Target, a nitrogen regulatory protein of the P-II family from Bacteroidota: MKMLVITSIKEDLLAVTHILEKAKVPVFSVTDTIGHKSEHNNYVLNNWFASGDAQTSALFFFSFTDDDKAQQALELVKKFNNETPSAFPIRAFIVPVEASSY

Starting design, an antibody Fv: VH: EVQLVESGGGLVQPGGSLKLSCAASGFTFSSYNMNWVRQAPGKGLEWVARIGAKILDYDTYYADSVKDRFTISRDDSKNTAYLQMNNLKTEDTAVYYCARDRVRSRNSFRYWGQGTLVTVSS VL: QTVVTQEPSLTVSPGGTVTLTCGSSTGDSGQLRNENWVQQKPGQAPRGLIGSSNRKYSGTPARFSGSLLGGKAALTLSGVQPEDEAEYYCLLLTEKGDVFGGGTKLTVL

Structure prediction before any mutation:
Amino acid sequence: MKMLVITSIKEDLLAVTHILEKAKVPVFSVTDTIGHKSEHNNYVLNNWFASGDAQTSALFFFSFTDDDKAQQALELVKKFNNETPSAFPIRAFIVPVEASSY
Amino acid sequence: EVQLVESGGGLVQPGGSLKLSCAASGFTFSSYNMNWVRQAPGKGLEWVARIGAKILDYDTYYADSVKDRFTISRDDSKNTAYLQMNNLKTEDTAVYYCARDRVRSRNSFRYWGQGTLVTVSS
Amino acid sequence: QTVVTQEPSLTVSPGGTVTLTCGSSTGDSGQLRNENWVQQKPGQAPRGLIGSSNRKYSGTPARFSGSLLGGKAALTLSGVQPEDEAEYYCLLLTEKGDVFGGGTKLTVL
């Protein structure tokens, strides 16, 4: 079992949902998050801040799923980033699960 | 220059059919979602249908008001999206616009066509 | 089903400031909301102004800004010009379909 984590901008909700469905991830959670950065560290995010704020609204997706489904989702994220370039890449992480109550 | 040109509108009787076309240029058509949005005379905008880009496996979605009567499609080799409208009703009378949408960082109907008028009356 | 609510009309003097709001009727927390703003001048096709609640498209005048205000999406025009007289639609992007608001008619006088 792995924890699959995906982060994106709000506009990528449909793309990430499609990736998770294509990878056959059976269940996932999504929530709004606020990304924070220093003013001078991320030129790519300047287009997110109409007012110049150092904070961005983003989405945080997570799922506890099989190793093969987590890996497939990661590869699809790489494919989407490569084939549909954006100033705001989708990020994916696979985290080992040490223990679970399940 | 991004261009979207709708065509195929006209006068039709209730229960009839029409097929609309949206010819696209100035961008890689297969990389974008395509949408139809309509506006009845003197009324607001109503989203009608979406067909996904190639990477989204051309997934289709419809407003409840048109589900099972309208079919959205695309031919990427012709840079054209289509709306097949069957069993037309008087409430389908509207200007029909097409609009593109990015798969990533959706720019949410930045570019629109000029529209094509569909009139459904007896 | 989701309903997007906007003020039916607003009036502002030239050079003034006005804020248009966009609310959802579903009682959603707004966590997945992706509100967008579309301008339509009389007799013209619509055009997009702002995506993702606050992301201006190239060519959108600097006087337009998007924000969240009290759990609603907001479009603020600062230093309104006569050419800003138009109908403004809020658009909520959802996973399975998109929803327009009823539109706000902005009168500049």
């Amino acid at each position: 079992m792995k924890m699959l984590v995906i982060t994106s901008i709000k506009e990528d909700l449909l793309a990430v949902t499609h990736i998770l469905e294509k990878a056959k991830v059976p269940v996932f959670s999504v929530t709004d998050t606020i990304g924070h950065k220093s003013e001078h560290n991320n030129y790519v995010l300047n287009n997110w801040f109409a007012s110049g704020d150092a904070q961005t609204s983003a989405l945080f997706f997570f799922s506890f799923t099989d190793d093969d489904k987590a890996q497939q989702a990661l590869e699809l994220v790489k494919k989407f980033n490569n084939e549909t370039p954006s100033a705001f890449p989708i990020r994916a992480f696979i985290v080992p699960v040490e223990a679970s109550s399940y | 220059e991004v261009q979207l040109v709708e065509s195929g509108g006209g006068l039709v009787q209730p229960g009839g059919s029409l097929k609309l076309s949206c010819a696209a240029s100035g961008f890689t058509f297969s990389s974008y979602n395509m949408n139809w949005v309509r506006q009845a005379p003197g009324k607001g905008l109503e989203w009608v249908a979406r067909i996904g880009a190639k990477i989204l496996d051309y997934d289709t979605y419809y407003a409840d008001s048109v589900k099972d009567r309208f079919t959205i499609s695309r031919d990427d080799s012709k840079n054209t999206a289509y709306l097949q409208m069957n069993n037309l009703k008087t409430e389908d009378t509207a200007v029909y616009y097409c609009a593109r949408d990015r798969v990533r960082s959706r720019n949410s109907f930045r570019y629109w066509g000029q529209g094509t008028l569909v009139t459904v009356s007896s | 089903q989701t309903v997007v609510t906007q003020e039916p009309s607003l009036t502002v003097s030239p050079g003034g400031t006005v804020t248009l709001t966009c609310g959802s009727s579903t009682g959603d927390s707004g966590q997945l909301r992706n509100e967008n703003w579309v301008q339509q001048k009389p007799g013209q096709a619509p055009r997009g102004l702002i995506g993702s609640s606050n992301r201006k498209y190239s060519g959108t005048p600097a006087r337009f800004s998007g924000s969240l205000l009290g759990g609603k999406a907001a479009l603020t025009l600062s230093g309104v010009q006569p050419e800003d007289e138009a109908e403004y639609y809020c658009l909520l992007l959802t996973e399975k379909g998109d929803v327009f608001g009823g539109g706000t008619k902005l009168t500049v006088l």

The site covered two helical stretches of the target, Leu13 to Lys22 and Lys79 to Glu83. Beside them lay the loop from Lys10 to Asp12, the loop from Thr84 to Phe88, and the strand residues Val30, Thr31, Asp32 and Leu59. All structures and outcomes here were computed, and none was measured experimentally. Numbering ran sequentially along each chain, following no antibody scheme. Each candidate was built on the incumbent, the best design so far, and compared with it.

The first candidate changed heavy-chain Leu56 to Phe, in CDR-H2. Its predicted hold on the target was weaker. The leucine had rested against the target's His18 and Phe80. The variant could not be placed reliably, so no contacts showed why a larger hydrophobic side chain fared worse here.

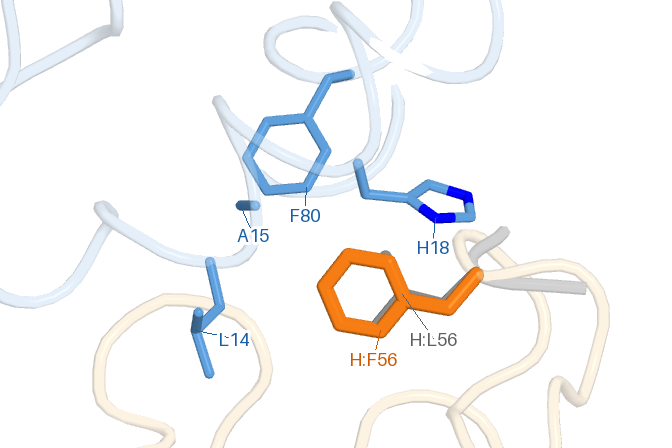
Heavy-chain Leu56 to Phe, with the old side chain in gray, the new one in orange, and target Leu14, Ala15, His18 and Phe80 in blue. Only one of the repeated predictions is pictured each time, with dashes for its possible hydrogen bonds; the text goes by what most predictions agree on, which may be fewer bonds.

With heavy-chain Asp57 to Lys and light-chain Gln31 to Tyr, Ser52 to Lys and Lys96 to Tyr, the binder was predicted to bind far worse. The aspartate had formed a salt bridge with target Lys22, and the serine a hydrogen bond with target Glu11. The other positions had made little contact. Putting a positive charge opposite target Lys22 was a plausible cause, but the new arrangement was uncertain and no replacement was tested separately.

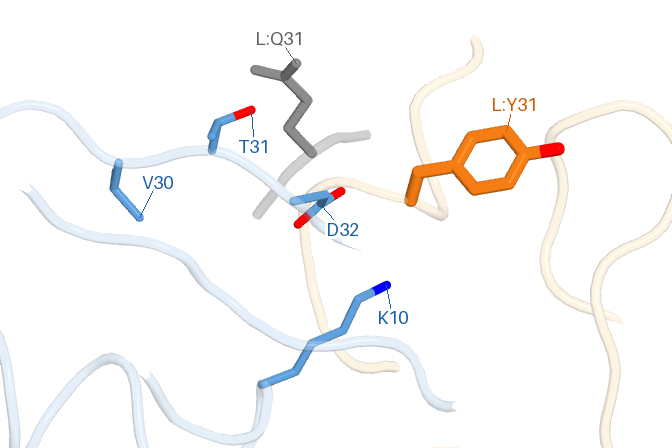
Light-chain Gln31 to Tyr, laid onto the earlier design's pose, with target Lys10, Val30, Thr31 and Asp32.

Heavy-chain Arg104 to Tyr, in CDR-H3, was computed to be a strongly affinity-reducing change. The arginine had made a salt bridge with target Asp12 and hydrogen bonds to target Asn81 and the backbone of target Phe88. No dependable model of the new complex emerged. Tyrosine lacks the charge and the multiple hydrogen-bond donors of a guanidinium group, which probably left this polar patch without a suitable partner.

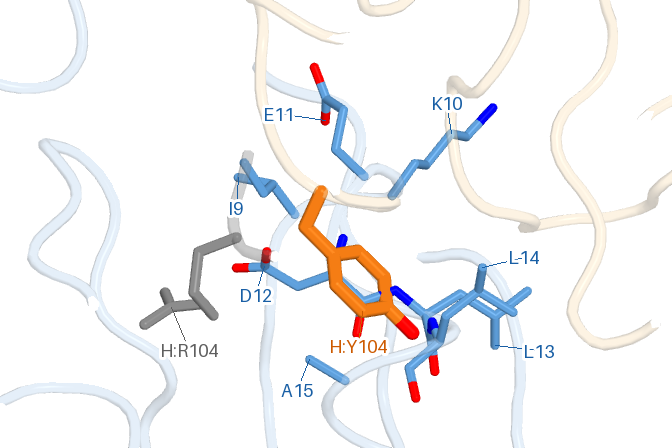
Heavy-chain Arg104 to Tyr, laid onto the earlier design's pose, with target residues Ile9 through Ala15.

Introduced together, heavy-chain Arg106 to Lys and light-chain Gln31 to Asn, Asn54 to Thr and Leu93 to Glu were a setback for predicted binding. Of the original residues, only the arginine had made a firm contact, against target Leu14. The variant's position on the target was unresolved, and the loss could not be traced to any one replacement.

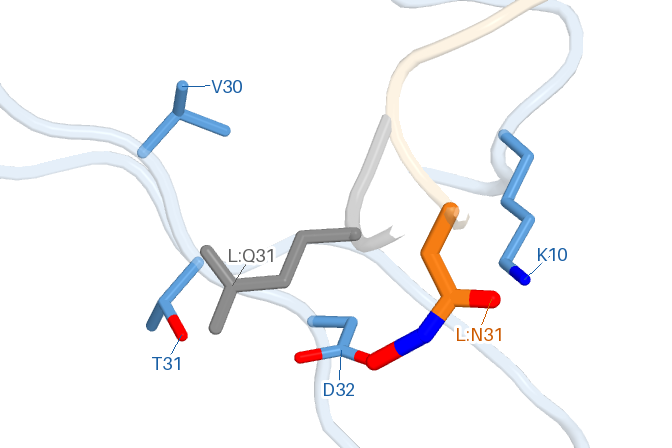
Light-chain Gln31 to Asn, with target Lys10, Val30, Thr31 and Asp32.

In the light-chain Ser53 to Thr variant, the binder's modelled hold on the target was essentially unchanged. Neither side chain at this CDR-L2 position engaged the target consistently, so the added methyl group apparently had nothing to act on. The starting design remained the incumbent.

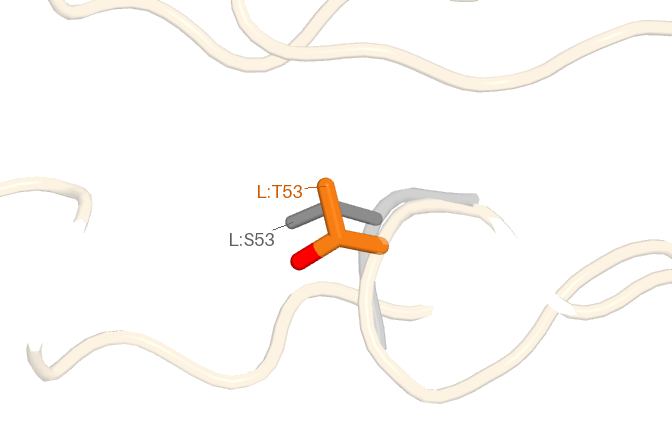
Light-chain Ser53 to Thr, with the old binder laid onto the new pose and no target residue near enough to draw.

As for heavy-chain Gly52 to Tyr, Ile55 to Leu and Leu56 to Phe with light-chain Glu95 to Val, the binder ended up with better predicted binding. In CDR-H2, the tyrosine reached target His18, where glycine had offered nothing. The new leucine kept contact with the target's Phe80 and Glu83 and added Lys79, while the phenylalanine lay against the target's His18, Ile19, Lys22 and Phe80. In CDR-L3, the valine removed a negative charge from beside target Glu21 and settled on the target's Leu14, Thr17 and His18. Heavy-chain Asp59 also gained a hydrogen bond to target His18, though some CDR-H3 contacts were lost.

Fuller coverage of the helices and relief of charge repulsion were both plausible contributors. The phenylalanine had been unfavorable alone, which suggested that its effect depended on the accompanying changes. All four replacements were carried forward in the new incumbent.

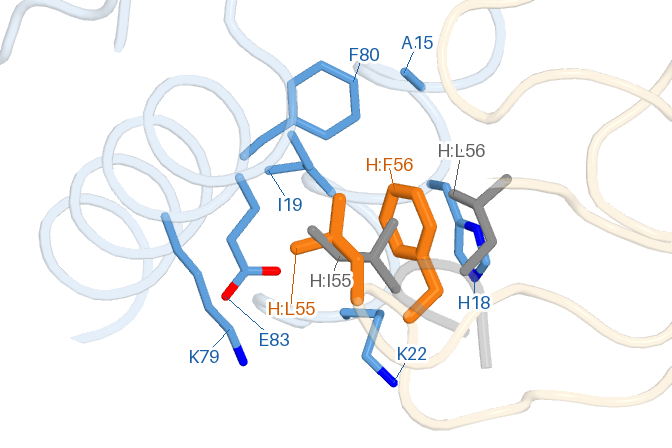
Heavy-chain Ile55 to Leu and Leu56 to Phe, with target His18, Ile19, Lys22, Lys79, Phe80 and Glu83.

The combination of heavy-chain Arg104 to Glu with light-chain Leu32 to Trp, Arg33 to Trp and Val95 to His reduced the computed affinity. The glutamate kept only a contact with target Phe80, losing the salt bridge to target Asp12 and the hydrogen bonds to the target's Thr84, Ser86 and Phe88. Light-chain Trp32 spread further over the strands, Trp33 found no lasting partner, and His95 hydrogen-bonded to target Glu21 but left the target's Leu14 and Thr17. The charge reversal was the likeliest cost, although it was not isolated.

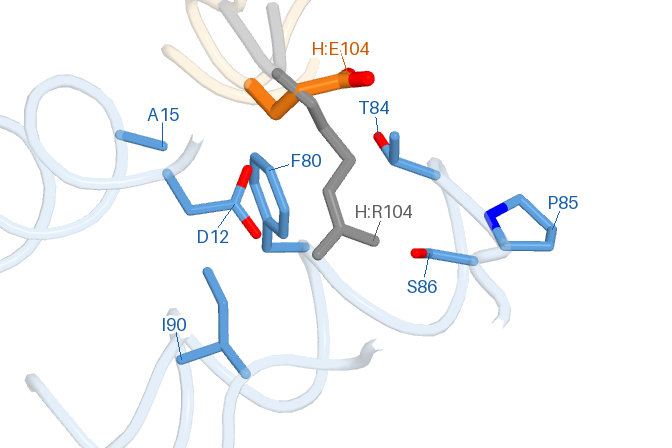
Heavy-chain Arg104 to Glu, with target Asp12, Phe80, Thr84 and Ser86.

Introduced alone, heavy-chain Asp59 to Tyr was a large setback for predicted binding. This CDR-H2 aspartate had linked two residues on one target helix, through a hydrogen bond to His18 and a salt bridge to Lys22. The variant gave no trustworthy pose. A bulky neutral ring presumably could not stand in for the carboxylate.

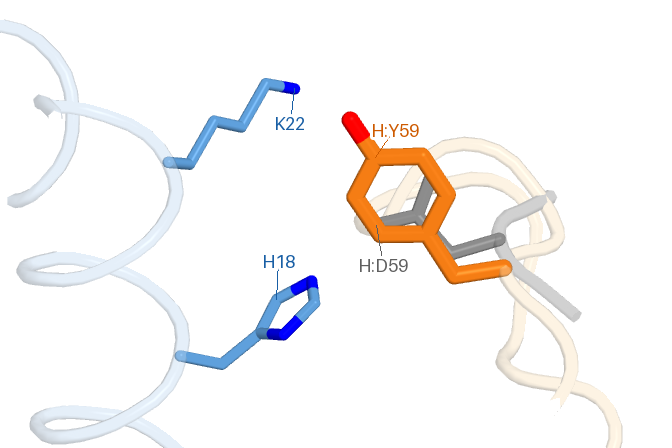
Heavy-chain Asp59 to Tyr, with target His18 and Lys22.

In the heavy-chain Phe56 to Arg variant, the predicted hold on the target was far weaker. The ring had spanned the target's His18, Ile19, Lys22 and Phe80, and with arginine the binder could not be positioned with confidence. A positive charge seemed ill suited to a largely nonpolar patch bordered by a lysine.

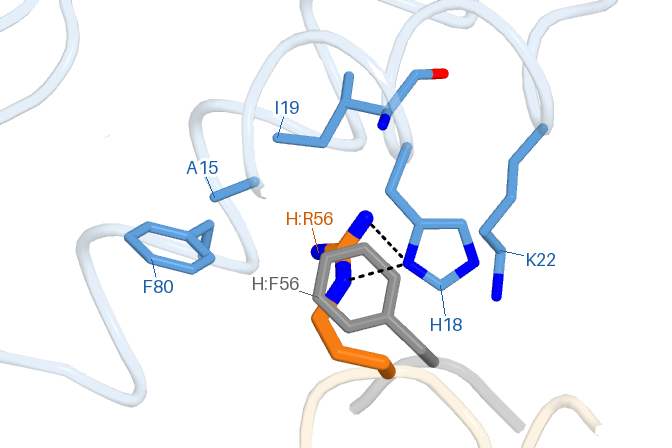
Heavy-chain Phe56 to Arg, with target Ala15, His18, Ile19, Lys22 and Phe80.

With heavy-chain Asp59 to Ser, the modelled binder ended up binding far worse. The serine engaged neither His18 nor Lys22 of the target, and heavy-chain Phe56 came away from target Phe80. New contacts around target Glu11 did not compensate. Since a small neutral residue and a large one had both done badly here, the missing carboxylate was a better explanation than bulk.

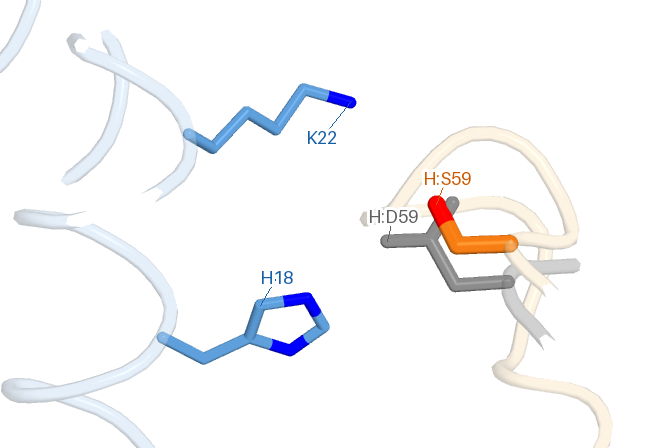
Heavy-chain Asp59 to Ser, with target His18 and Lys22.

Light-chain Leu32 to Val, in CDR-L1, was predicted to be an affinity-neutral change. The valine kept the leucine's contacts with the target's Leu13 and Val30 and also touched its Thr31 and Leu59. Either aliphatic side chain appeared adequate for this patch, and touching more residues brought no evident benefit. The incumbent kept its leucine.

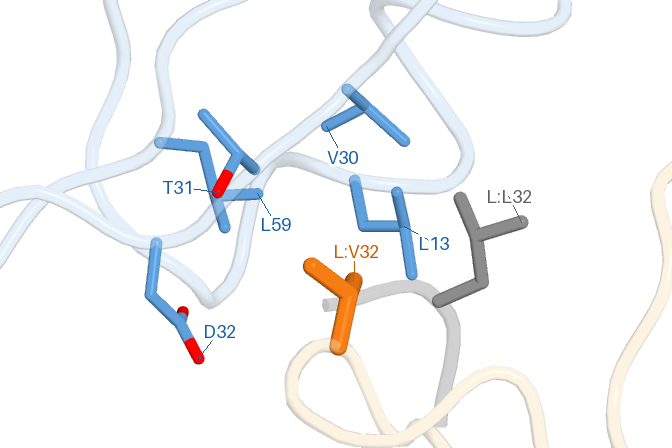
Light-chain Leu32 to Val, with target Leu13, Val30, Thr31, Asp32 and Leu59.

Introduced as a set, heavy-chain Ser105 to Thr and Arg106 to Lys with light-chain Leu93 to Glu and Thr94 to Tyr were neutral for computed binding. The new threonine hydrogen-bonded to the backbone of target Glu11 and leaned on target Leu14, while the lysine lost the arginine's contact with that glutamate. Both light-chain positions met target Leu14 much as before. Gains and losses may have cancelled, and the set was not kept.

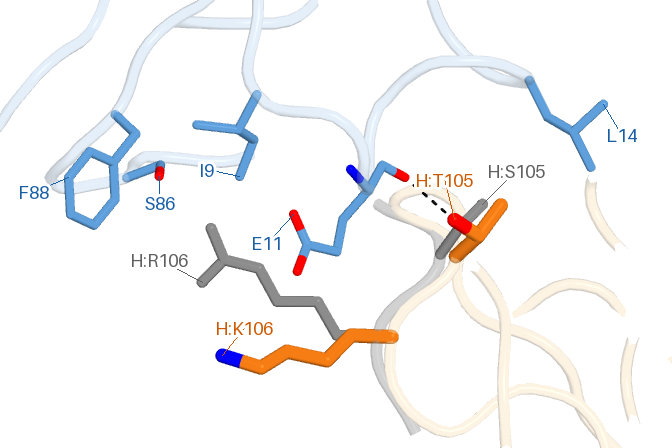
Heavy-chain Ser105 to Thr and Arg106 to Lys, with target Ile9, Glu11, Leu14, Ser86 and Phe88.

The next candidate carried heavy-chain Leu55 to Arg and Val103 to Asn with light-chain Arg55 to Asn and Lys96 to His. Its expected hold on the target was weaker. Heavy-chain positions 103 and 104 both lost contact with target Phe80, and light-chain position 55 gave up its salt bridge to target Glu11. The new arginine made hydrogen bonds to the target's Glu83 and Thr84, and the histidine to target Glu21, but these apparently did not repay the losses.

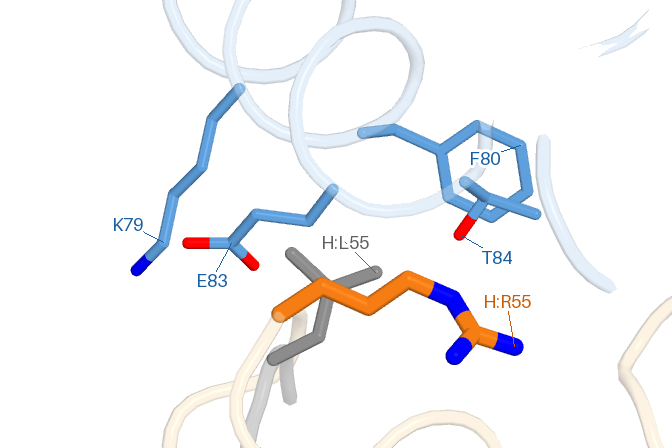
Heavy-chain Leu55 to Arg, with target Lys79, Phe80, Glu83 and Thr84.

As for heavy-chain Tyr52 to Ser, Arg104 to Ile and Arg106 to Tyr with light-chain Gln31 to Leu, predicted binding ended up far worse. The isoleucine touched the target's Phe80 and Thr84 but could not pair with its Asp12, and the new tyrosine lost contact with target Glu11. The serine only grazed target His18, which also lost its hydrogen bond with heavy-chain Asp59. Disruption at both CDR-H2 and CDR-H3 probably outweighed the leucine's new contacts with the target's Thr31 and Asp32.

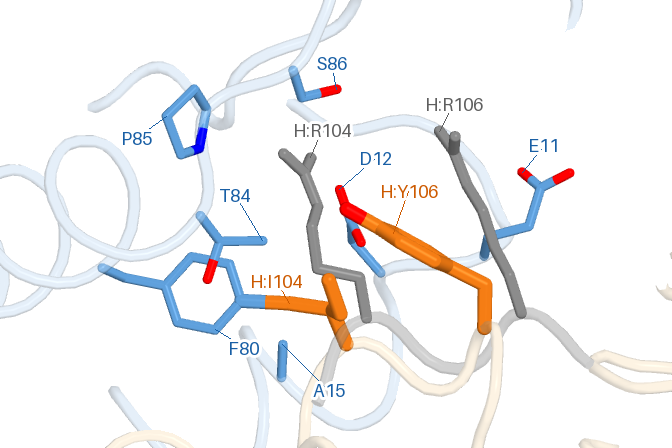
Heavy-chain Arg104 to Ile and Arg106 to Tyr, with target Glu11, Asp12, Phe80, Thr84 and Ser86.

Heavy-chain Tyr52 to Phe and Arg104 to Lys, with light-chain Arg55 to Leu and Val95 to Ala, sharply reduced the predicted affinity. No reliable pose was found, so only the former contacts offered clues. Lysine kept the charge that had paired with target Asp12 but may not have reproduced arginine's hydrogen bonds. Leucine could form no salt bridge with target Glu11, and alanine offered less surface to the target's Leu14, Thr17 and His18. Their separate effects remained unknown.

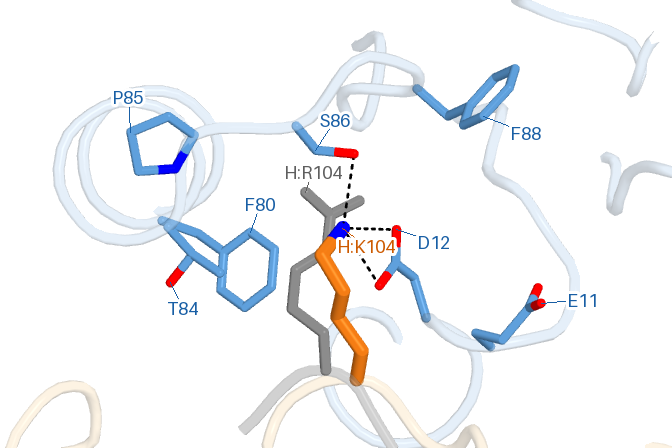
Heavy-chain Arg104 to Lys, with target Glu11, Asp12, Thr84, Ser86 and Phe88.

Introduced into CDR-L1, light-chain Asn34 to Ile was an improvement for predicted binding. The asparagine had only brushed target Leu14, whereas the isoleucine sat against the target's Lys10 and Leu13. A branched hydrocarbon plausibly suited that leucine and the aliphatic stem of the lysine better than an amide did. Light-chain Leu32 also reached target Thr31, and heavy-chain Ser105 gained a hydrogen bond to the backbone of target Glu11. This candidate became the incumbent.

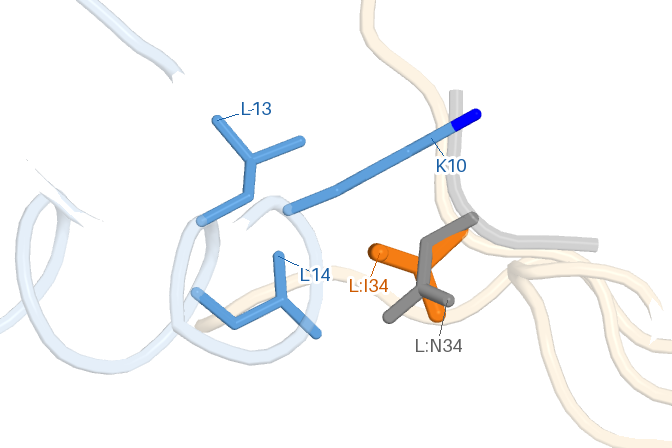
Light-chain Asn34 to Ile, with target Lys10, Leu13 and Leu14.

In the variant with heavy-chain Leu55 to Val and light-chain Ile34 to Leu, Ser53 to Thr and Arg55 to Tyr, the computed hold was about the same. The valine kept the target's Phe80 and Glu83 but lost its Lys79, and the new leucine lay on the target's Leu13 and Leu14. Neither the threonine nor the tyrosine made a persistent contact. Heavy-chain Arg106 took over the salt bridge to target Glu11, which may have offset the loss of the light-chain arginine. The incumbent stayed.

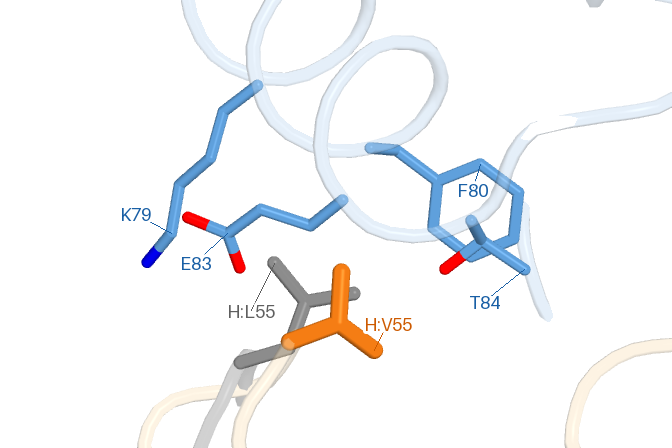
Heavy-chain Leu55 to Val, with target Lys79, Phe80, Glu83 and Thr84.

With heavy-chain Asn33 to Tyr and Asp101 to Ser and light-chain Gln31 to Asn and Ser53 to Thr, the binder was predicted to bind better. None of these positions had been in steady contact with the target. Now light-chain Asn31 hydrogen-bonded to target Asp32, while light-chain Thr53 and the backbone of light-chain Gly30 hydrogen-bonded to target Lys10. Heavy-chain Arg104 gained contact with target Glu11, giving up its packing against the target's Phe80 and Thr84 and its hydrogen bond to target Phe88.

The new polar contacts were a reasonable explanation, but the threonine had been neutral alone and the asparagine had appeared in a losing set. The heavy-chain replacements, still out of contact, could have acted indirectly through loop shape. All four were kept.

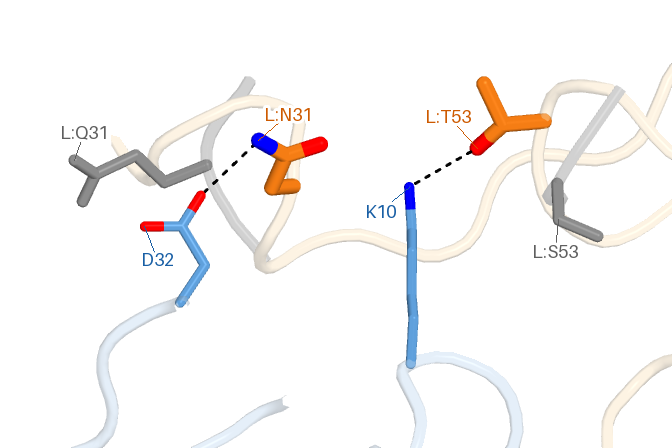
Light-chain Gln31 to Asn and Ser53 to Thr, with target Lys10 and Asp32 and the old binder laid onto the new pose.

That candidate was the best overall, with a confidently modelled interface and far better predicted binding than the start. It carried heavy-chain Tyr33, Tyr52, Leu55, Phe56 and Ser101, and light-chain Asn31, Ile34, Thr53 and Val95.

Final design: VH: EVQLVESGGGLVQPGGSLKLSCAASGFTFSSYYMNWVRQAPGKGLEWVARIYAKLFDYDTYYADSVKDRFTISRDDSKNTAYLQMNNLKTEDTAVYYCARSRVRSRNSFRYWGQGTLVTVSS VL: QTVVTQEPSLTVSPGGTVTLTCGSSTGDSGNLRIENWVQQKPGQAPRGLIGSTNRKYSGTPARFSGSLLGGKAALTLSGVQPEDEAEYYCLLLTVKGDVFGGGTKLTVL

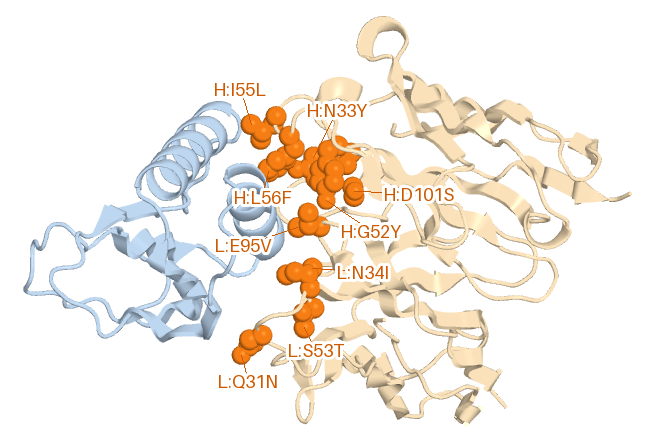
The whole final complex, with the target in pale blue, the binder in pale orange, and side chains that differ from the start as orange spheres.

The predictions favored two charged anchors: heavy-chain Arg104, pairing with target Asp12 and hydrogen-bonding to the loop around target Thr84, and heavy-chain Asp59, joining the target's His18 and Lys22. Heavy-chain Asp57 supplied a further acidic partner for that lysine. Over the helices they favored aromatic rings at heavy-chain 52 and 56, though the phenylalanine appeared in a gain only alongside other changes. Aliphatic side chains suited heavy-chain 55 and 103, against target Phe80, and light-chain 95, against the target's Leu14, Thr17 and His18.

Around target Leu13, the predictions favored aliphatic residues at light-chain 32 and 34, with isoleucine at 34 the only gain traced to a single replacement. The best model also placed short hydrogen-bonding side chains at light-chain 31 and 53, facing the target's Asp32 and Lys10, and kept an arginine within reach of target Glu11. The clearest things to avoid were removing either charged anchor and putting a positive charge at heavy-chain 56. Combined replacements also argued, less directly, against like charges beside the target's Asp12, Glu21 or Lys22, and against uncovering its Phe80.